Designing a nanobody against a PDDEXK-like domain

The target is a putative exodeoxyribonuclease 8 PDDEXK-like domain-containing protein from Lactobacillaceae, possibly just one domain of it. Its site combines a short helix, neighbouring strands and loops.

Target sequence: MLVGNYLHSHFESPAAHEAFLAEHPEIMASTGKTKGQLKKPYQVADAMIDTLEGDPEVMALYQGQKELIVTGQIGGVDWMGKLDCFADNHKYFADLKTTQDIYKRMWVDDNRSWGSFIEAYRYPLQMAVYQELVRQNYGTRSAPLIVAVSKQDPPDHEIVSIPQDLLDYWLNKVIELQPRIEAVKNGEVEPKRCERCEYCRATKRVSKIVSLYDLVS

Starting nanobody: QVQLVESGGGLVQAGGSLRLSCAASGYTSSIWLMGWFRQAPGKEREGVAAMVVEIGVTLYADSVKGRFTISRDKGKNTVYLQMDSLKPEDTATYYCAARTGISSRRGIVQWGQGTQVTVSS

This is the structural model for those sequences.
């Protein structure tokens, strides 16, 4: 929860990170022998930051407008997304994702097989929605790139692309499922749209994640 | 399964320019990154410039920023290195390289044969 925000504010700007630290004194130990030190999860976050910043390819890719809000309609329903980083050339956007272990195989309910954390959490659906919102806001079909970093010691990292046909598949599924999703929303759940997998789990999908399989081979 | 062929090297006076070309063939749809390394005699091979080919992100070594420009011909899977304001310390064998996967750790790097650039003072 706060660990993800710690990471994102760092890559947003020094000012955003200082504001985050000021708003969240609880990330520091307040008593005992470790008073004034970061709590362990945030020490891990610092190691993840160091890992990402040590890769010139990551730093070159993570250039552009940070924490950019995009909005639009998909299937006649209002959607909002927040891009971690939208490239100035508008050809791509980057999204930071943390995980325990990038290469650990996880059960993917959609196709009843083993895959990556990306497939298991349906991040291709999130990226498909963001891609469409960007198209509506800026007129470009921007490629989503996931910048993955692990909580391992030391951290691993990867830059992951998602095949366009998989993105198209999930966008069409969102459009098909929209009336049912609207009917469910009213009494039960207030999920963050792109981080809530509950209605992603309502779909029984995955046919092909070819580039994601390169992560586990 | 990716083949890289460099061209454009040669001898040039300091302050001059050269344009290197690298043509890729084979399974080029798998190429994520293409770029140039160089190696002077007795020195380690060092990165010079690279491009993430489908999205146009470029990287440059500090020693060449502002003087060298990497570019791409979309239709031919060819990248170019325009080298301006050449200095004698740019003298080296220049190698084209391609990484066929997005991952720097798991991607397979293919190398060209190298082309000599000599900058005379």
């Amino acid at each position: 929860m706060l660990v993800g925000n710690y990471l994102h504010s760092h890559f947003e700007s020094p000012a955003a990170h200082e504001a985050f630290l000021a708003e969240h004194p609880e990330i520091m130990a307040s008593t005992g022998k470790t008073k004034g030190q970061l709590k362990k999860p945030y020490q891990v976050a610092d190691a993840m930051i160091d890992t990402l910043e040590g890769d010139p390819e990551v730093m070159a890719l993570y250039q552009g407008q940070k924490e950019l809000i995009v909005t639009g309609q998909i299937g006649g329903v209002d959607w909002m997304g927040k891009l971690d980083c939208f490239a100035d050339n508008h050809k791509y956007f980057a999204d930071l994702k943390t995980t325990q272990d990038i290469y650990k195989r996880m059960w993917v309910d959609d196709n009843r097989s083993w895959g990556s954390f990306i497939e298991a959490y349906r991040y291709p659906l999130q990226m498909a929605v963001y891609q469409e919102l960007v198209r509506q806001n800026y007129g470009t079909r921007s490629a989503p790139l996931i910048v993955a970093v692990s909580k391992q010691d030391p951290p691993d990292h990867e830059i992951v692309s998602i095949p366009q046909d998989l993105l198209d598949y999930w966008l069409n599924k969102v459009i098909e499922l929209q009336p049912r999703i609207e009917a469910v929303k009213n009494g039960e759940v207030e999920p963050k749209r792109c981080e809530r997998c509950e209605y992603c789990r309502a779909t029984k999908r995955v046919s092909k994640i070819v580039s994601l399989y390169d992560l586990v081979s | 399964q990716v083949q890289l062929v460099e061209s454009g090297g040669g001898l040039v006076q300091a302050g001059g320019s050269l344009r290197l070309s690298c043509a890729a063939s084979g399974y080029t749809s798998s190429i994520w990154l293409m770029g140039w390394f160089r190696q002077a005699p007795g020195k380690e091979r060092e990165g010079v410039a690279a491009m993430v080919v489908e999205i146009g992100v470029t990287l440059y070594a500090d020693s060449v920023k502002g003087r060298f420009t990497i570019s791409r011909d979309k239709g031919k899977n060819t990248v170019y290195l325009q080298m301006d304001s050449l200095k004698p310390e740019d003298t080296a064998t220049y190698y084209c390289a391609a990484r066929t996967g997005i991952s720097s750790r798991r991607g397979i790097v293919q190398w060209g044969q190298g082309t000599q650039v000599t900058v005379s003072s």

Every structure and outcome here comes from a computer prediction, and none from an experiment. Numbering runs sequentially along each chain, not by an antibody scheme.

At the start, the binder's CDR2 lies against target P56, E57, A60, L61 and Y92, while its CDR3 reaches target E57, Y103, D156 and E158. Each trial mutates the binder and is compared with the baseline, the best design so far.

1. Binder V52 grazes target E57, and binder G56 has no steady partner. Does V52→Y/G56→E gain or lose predicted affinity? It gains, and becomes the baseline. Y52 hydrogen-bonds to target E57 and rests on L61, while E56 meets target K91. Binder W32 loses its hydrogen bond to target E57, and binder L59 leaves target P56. Better filling and an acid beside a lysine could both help.

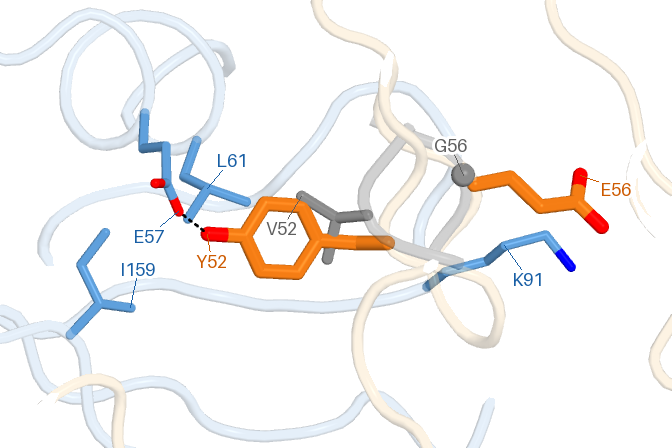
V52→Y/G56→E near target E57, L61 and K91, with old side chains gray, new ones orange and target residues blue. Here and below, any dashes link polar atoms that lie close in one sampled model; the text counts only contacts that most of the models share.

2. Binder Y52 touches target E57 and L61; binder I55 lies against target K91 and Y92, with a backbone hydrogen bond to N89. Is the Y52→I/I55→R variant predicted to bind worse than the baseline? Yes, far worse. It has no reliable placement. Losing the ring or putting a positive charge near target K91 could be responsible.

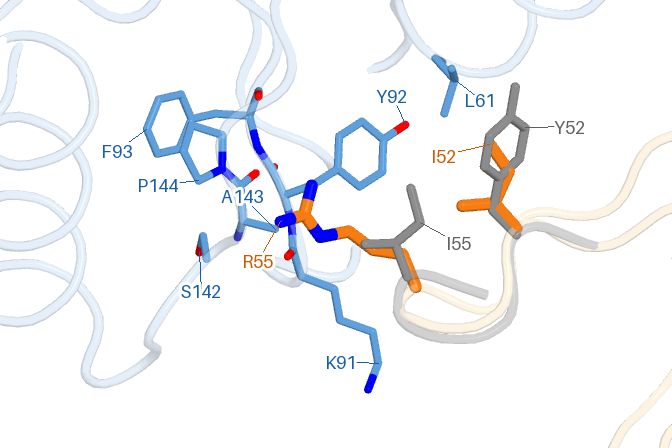
Y52→I/I55→R laid onto the baseline pose, near target L61, K91 and Y92.

3. Binder I55 rests on target K91 and Y92, and binder R99 forms a salt bridge with target E57. If we make I55→T/R99→H, do we lose predicted affinity? Yes, it falls sharply. The binding position becomes uncertain. Threonine offers less nonpolar surface, and histidine, short and mostly neutral, probably cannot replace the bridge.

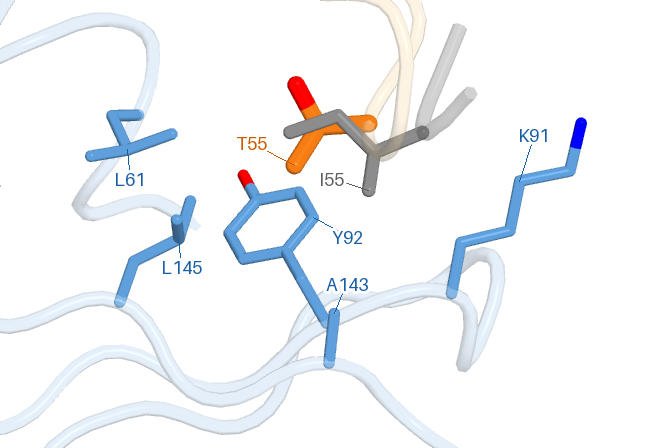
I55→T near target L61, K91, Y92, A143 and L145.

4. Binder R99 pairs with target E57. Is R99→P something we would regret ordering, going by the prediction? Probably; modelled binding gets much worse. No dependable complex emerges. Proline removes the charge and restricts the backbone, so the loss may reflect CDR3 shape as well as the missing bridge.

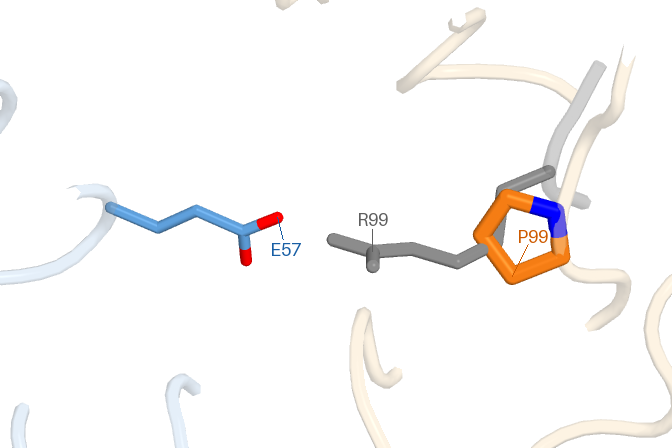
R99→P beside target E57.

5. Binder I55 contacts target K91 and Y92, and binder V57 contacts target A60, L61 and Y92. In CDR3, G101 has no steady partner and S103 brushes target I159. Does I55→V/V57→T/G101→S/S103→N strengthen predicted binding? No, it gets much weaker. The pose is unresolved. A smaller residue at 55 and a more polar one at 57 may weaken hydrophobic packing, though the CDR3 mutations could contribute.

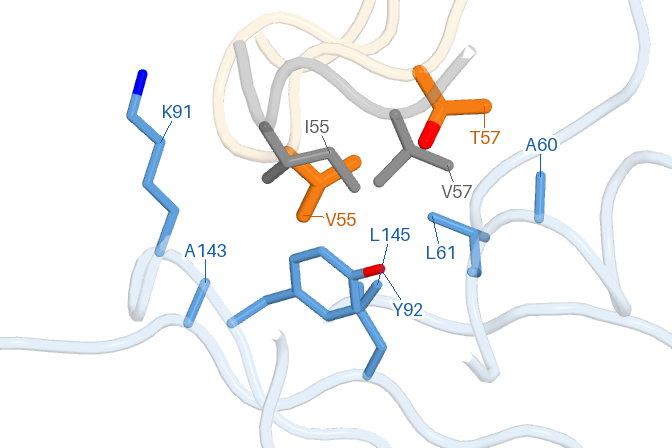
I55→V/V57→T near target A60, L61, K91 and Y92.

6. Binder L59 sits against target E57 and A60, while binder S104 skims target E158 and I159. Does L59→G/S104→V gain or lose computed affinity? It loses. The model cannot place it with confidence. Glycine leaves no side chain to cover the target helix, a plausible cost that cannot be separated from the valine's effect.

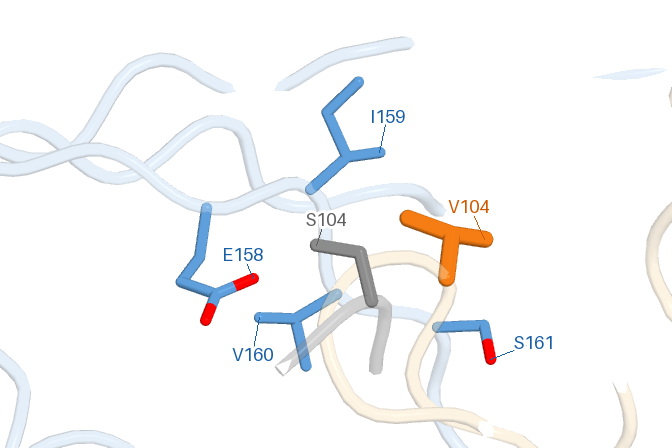
S104→V laid onto the baseline pose, near target E158, I159, V160 and S161.

7. Binder Y52 bonds to target E57 and leans on L61. Is the Y52→T variant worse at binding in the model? Yes, by a wide margin. No trustworthy pose remains. Threonine is probably too short to reproduce the tyrosine's contacts and, being polar, is a poor neighbour for leucine.

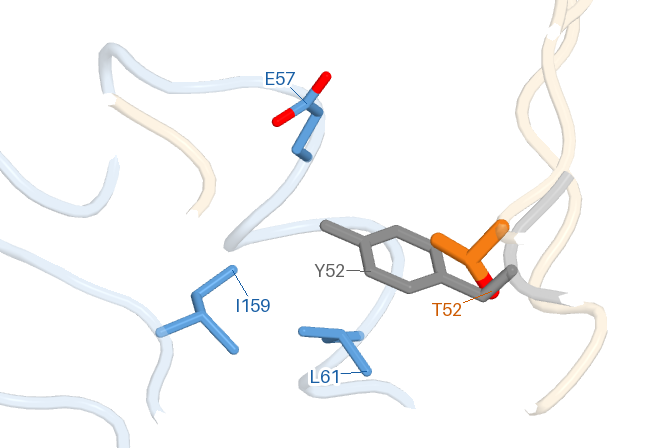
Y52→T near target E57, L61 and I159.

8. Binder W32 touches target L145 and S161, binder Y52 target E57 and L61, and binder I55 target K91 and Y92; binder S104 has only glancing contacts. If we make W32→Y/Y52→L/I55→T/S104→N, do we lose predicted affinity? Yes, a great deal. The docking is uncertain. Three contacting side chains shrink together, which may leave too little packing surface.

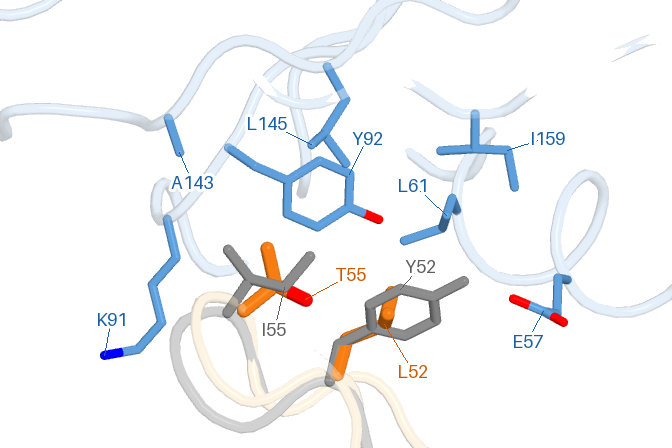
Y52→L/I55→T laid onto the baseline pose, near target E57, L61, Y92 and L145.

9. Binder Y52 spans target E57 and L61. Would we regret ordering Y52→R? Probably; predicted binding is far worse. No convincing arrangement appears. Arginine could in principle pair with target E57, but this position also faces L61 and seems to prefer an uncharged side chain.

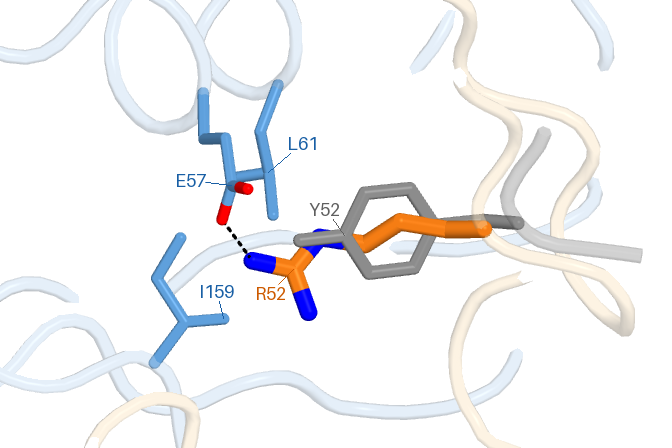
Y52→R near target E57, L61 and I159.

10. Binder R99 bridges to target E57, and binder S103 lightly touches target I159. Does R99→N/S103→V strengthen modelled binding? No, it weakens greatly. The interface is left undefined. Asparagine lacks arginine's reach and charge, a likely cause, although the valine may share the blame.

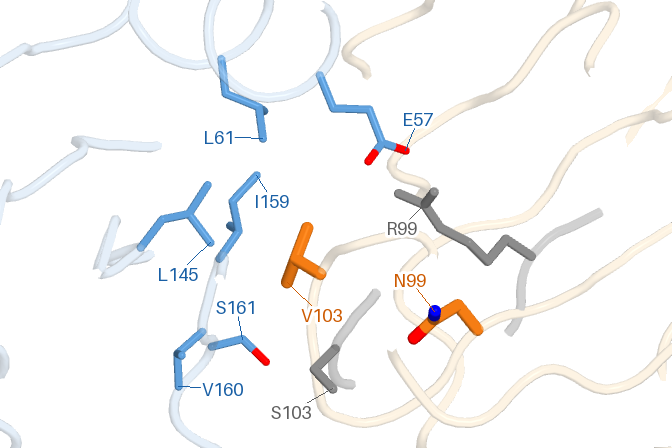
R99→N/S103→V near target E57, L145 and I159.

11. Binder I55 meets target K91 and Y92, and binder L59 meets target E57 and A60. Binder T58 grazes target A60, as binder S104 does target E158 and I159. Does I55→L/T58→N/L59→F/S104→G gain or lose predicted affinity? It loses heavily. Without a credible pose, there are no contacts to show which mutation is at fault.

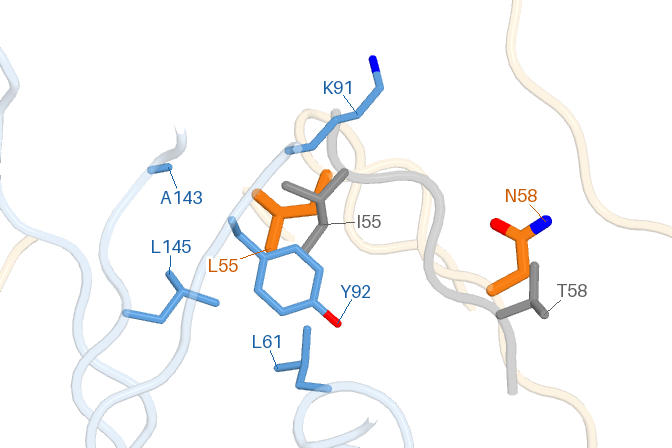
I55→L/T58→N near target L61, K91 and Y92.

12. Binder L59 covers target E57 and A60, and binder R99 pairs with that same glutamate. Is the L59→I/R99→Q variant expected to bind worse? Yes, much worse. Its placement is unreliable. Isoleucine's branching may fit less well, but the common thread among the variants at 99 is loss of the positive charge.

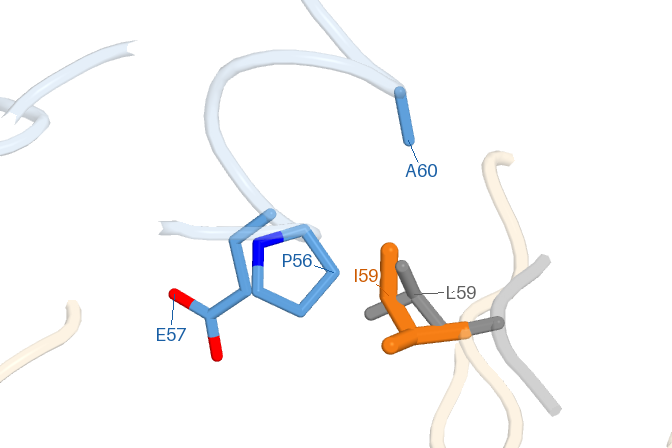
L59→I near target P56, E57 and A60.

13. Binder Y52 contacts target E57 and L61, binder I55 target K91 and Y92, and binder L59 target E57 and A60. Binder I102 shares a backbone hydrogen bond with target S161. If we make Y52→F/I55→F/L59→F/I102→F, do we lose predicted affinity? No, we gain it, and this becomes the baseline. F52 stays against target E57 and L61 without the hydrogen bond. F55 keeps its backbone bond to target N89 and lies on Y92, A143 and L145. F59 adds target P56, and F102 touches target D214 in place of the backbone bond. Broader hydrophobic coverage probably helps, but no single ring can be credited.

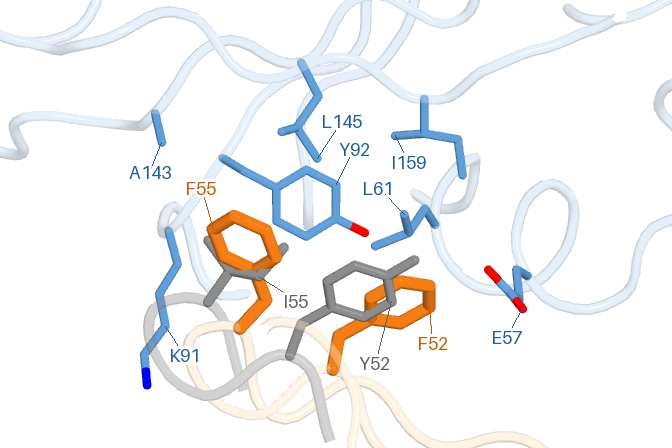
Y52→F/I55→F near target E57, L61, Y92, A143 and L145.

14. Binder E54 only brushes target K91, while binder E56 now forms a salt bridge with it. Would we regret ordering E54→Y/E56→R? Probably; computed binding gets worse. Y54 still makes little contact, and R56 presses against target K91. Turning an attractive charge pair into a repulsive one is the likeliest explanation.

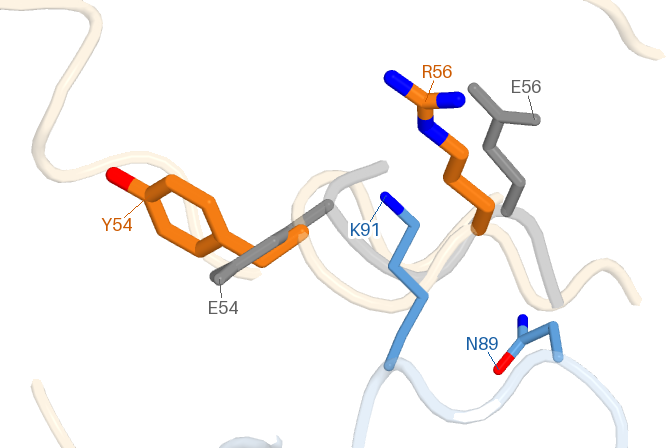
E54→Y/E56→R near target N89 and K91.

15. Binder S104 now shares a backbone hydrogen bond with target I159. Does S104→K strengthen predicted binding? Yes, greatly, and the variant becomes the baseline. K104 forms a salt bridge with target D55 and lies along E57. Binder W32 loses contact with target I159, and binder R105 with target E158. The long, positive side chain apparently gains more from these acidic neighbours than the lost contacts provided.

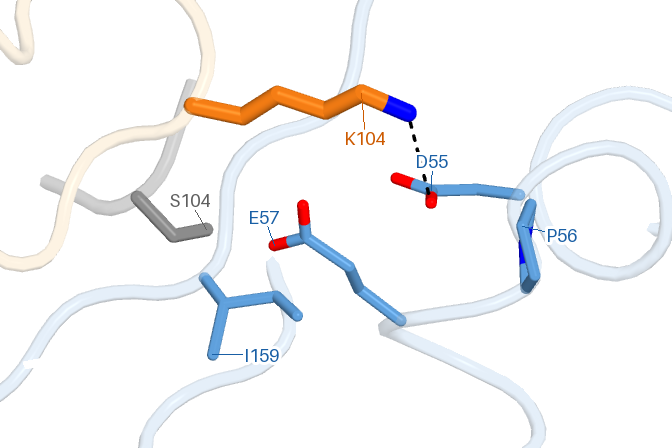
S104→K near target D55, P56, E57 and I159.

16. Binder F52 rests on target E57 and L61, and binder F55 on target Y92, A143 and L145. Does F52→Y/F55→I gain or lose predicted affinity? It loses a great deal. Y52 touches only target L61, and I55 trades target A143 and L145 for K91. Binder F59 slips off target P56. Binder K104 gains a salt bridge to target E57 and a backbone hydrogen bond to E158, but these apparently cannot offset the lost packing. At least one of the two phenylalanines seems important.

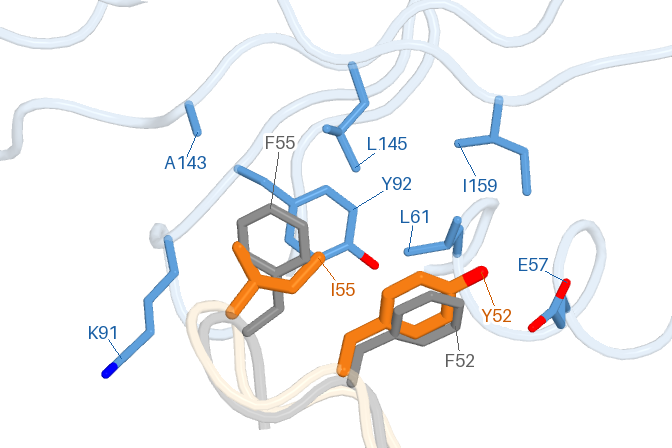
F52→Y/F55→I near target E57, L61, K91, Y92, A143 and L145.

17. Binder F52, F55 and F59 cover the target surface from P56 and L61 across to L145. Binder S103 hydrogen-bonds to target E158 and touches V216. Is the F52→Y/F55→T/F59→L/S103→F variant worse at binding in the model? Yes, far worse. It finds no reliable pose. CDR2 loses hydrophobic bulk, and phenylalanine at 103 cannot supply serine's hydroxyl; either could matter.

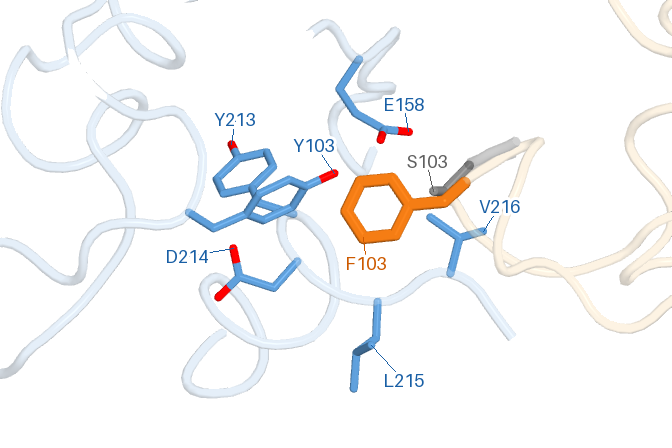
S103→F laid onto the baseline pose, near target Y103, E158 and V216.

The best design overall comes from trial 15 and carries V52→F/I55→F/G56→E/L59→F/I102→F/S104→K. It has a confidently modelled interface and is predicted to bind far better than the starting nanobody.

Final sequence: QVQLVESGGGLVQAGGSLRLSCAASGYTSSIWLMGWFRQAPGKEREGVAAMFVEFEVTFYADSVKGRFTISRDKGKNTVYLQMDSLKPEDTATYYCAARTGFSKRRGIVQWGQGTQVTVSS

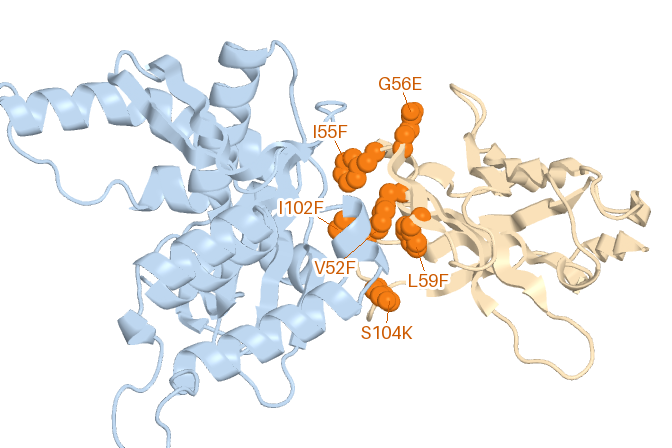
The final complex, with the target pale blue, the binder pale orange and side chains that differ from the start as orange spheres.

The predictions favor a broad hydrophobic face on CDR2: phenylalanines at binder 52, 55 and 59, alongside V57, covering target P56, A60, L61, Y92, A143 and L145. In the final complex, binder F102 extends this cover to target I159 and V160. These rings were introduced together, so their individual value is uncertain.

Around that face, the predictions favor complementary charges: binder R99 for target E57, binder K104 for target D55 and, less certainly, binder E56 for target K91. Binder S103 and R105 bond to target E158 and D156, and binder R106 to the backbone of target D214, though none was tested alone.

The models argue against threonine or arginine at binder 52 and against replacing binder R99. On evidence from combined mutations, they also discourage small or polar residues in the hydrophobic face and a positive charge beside target K91.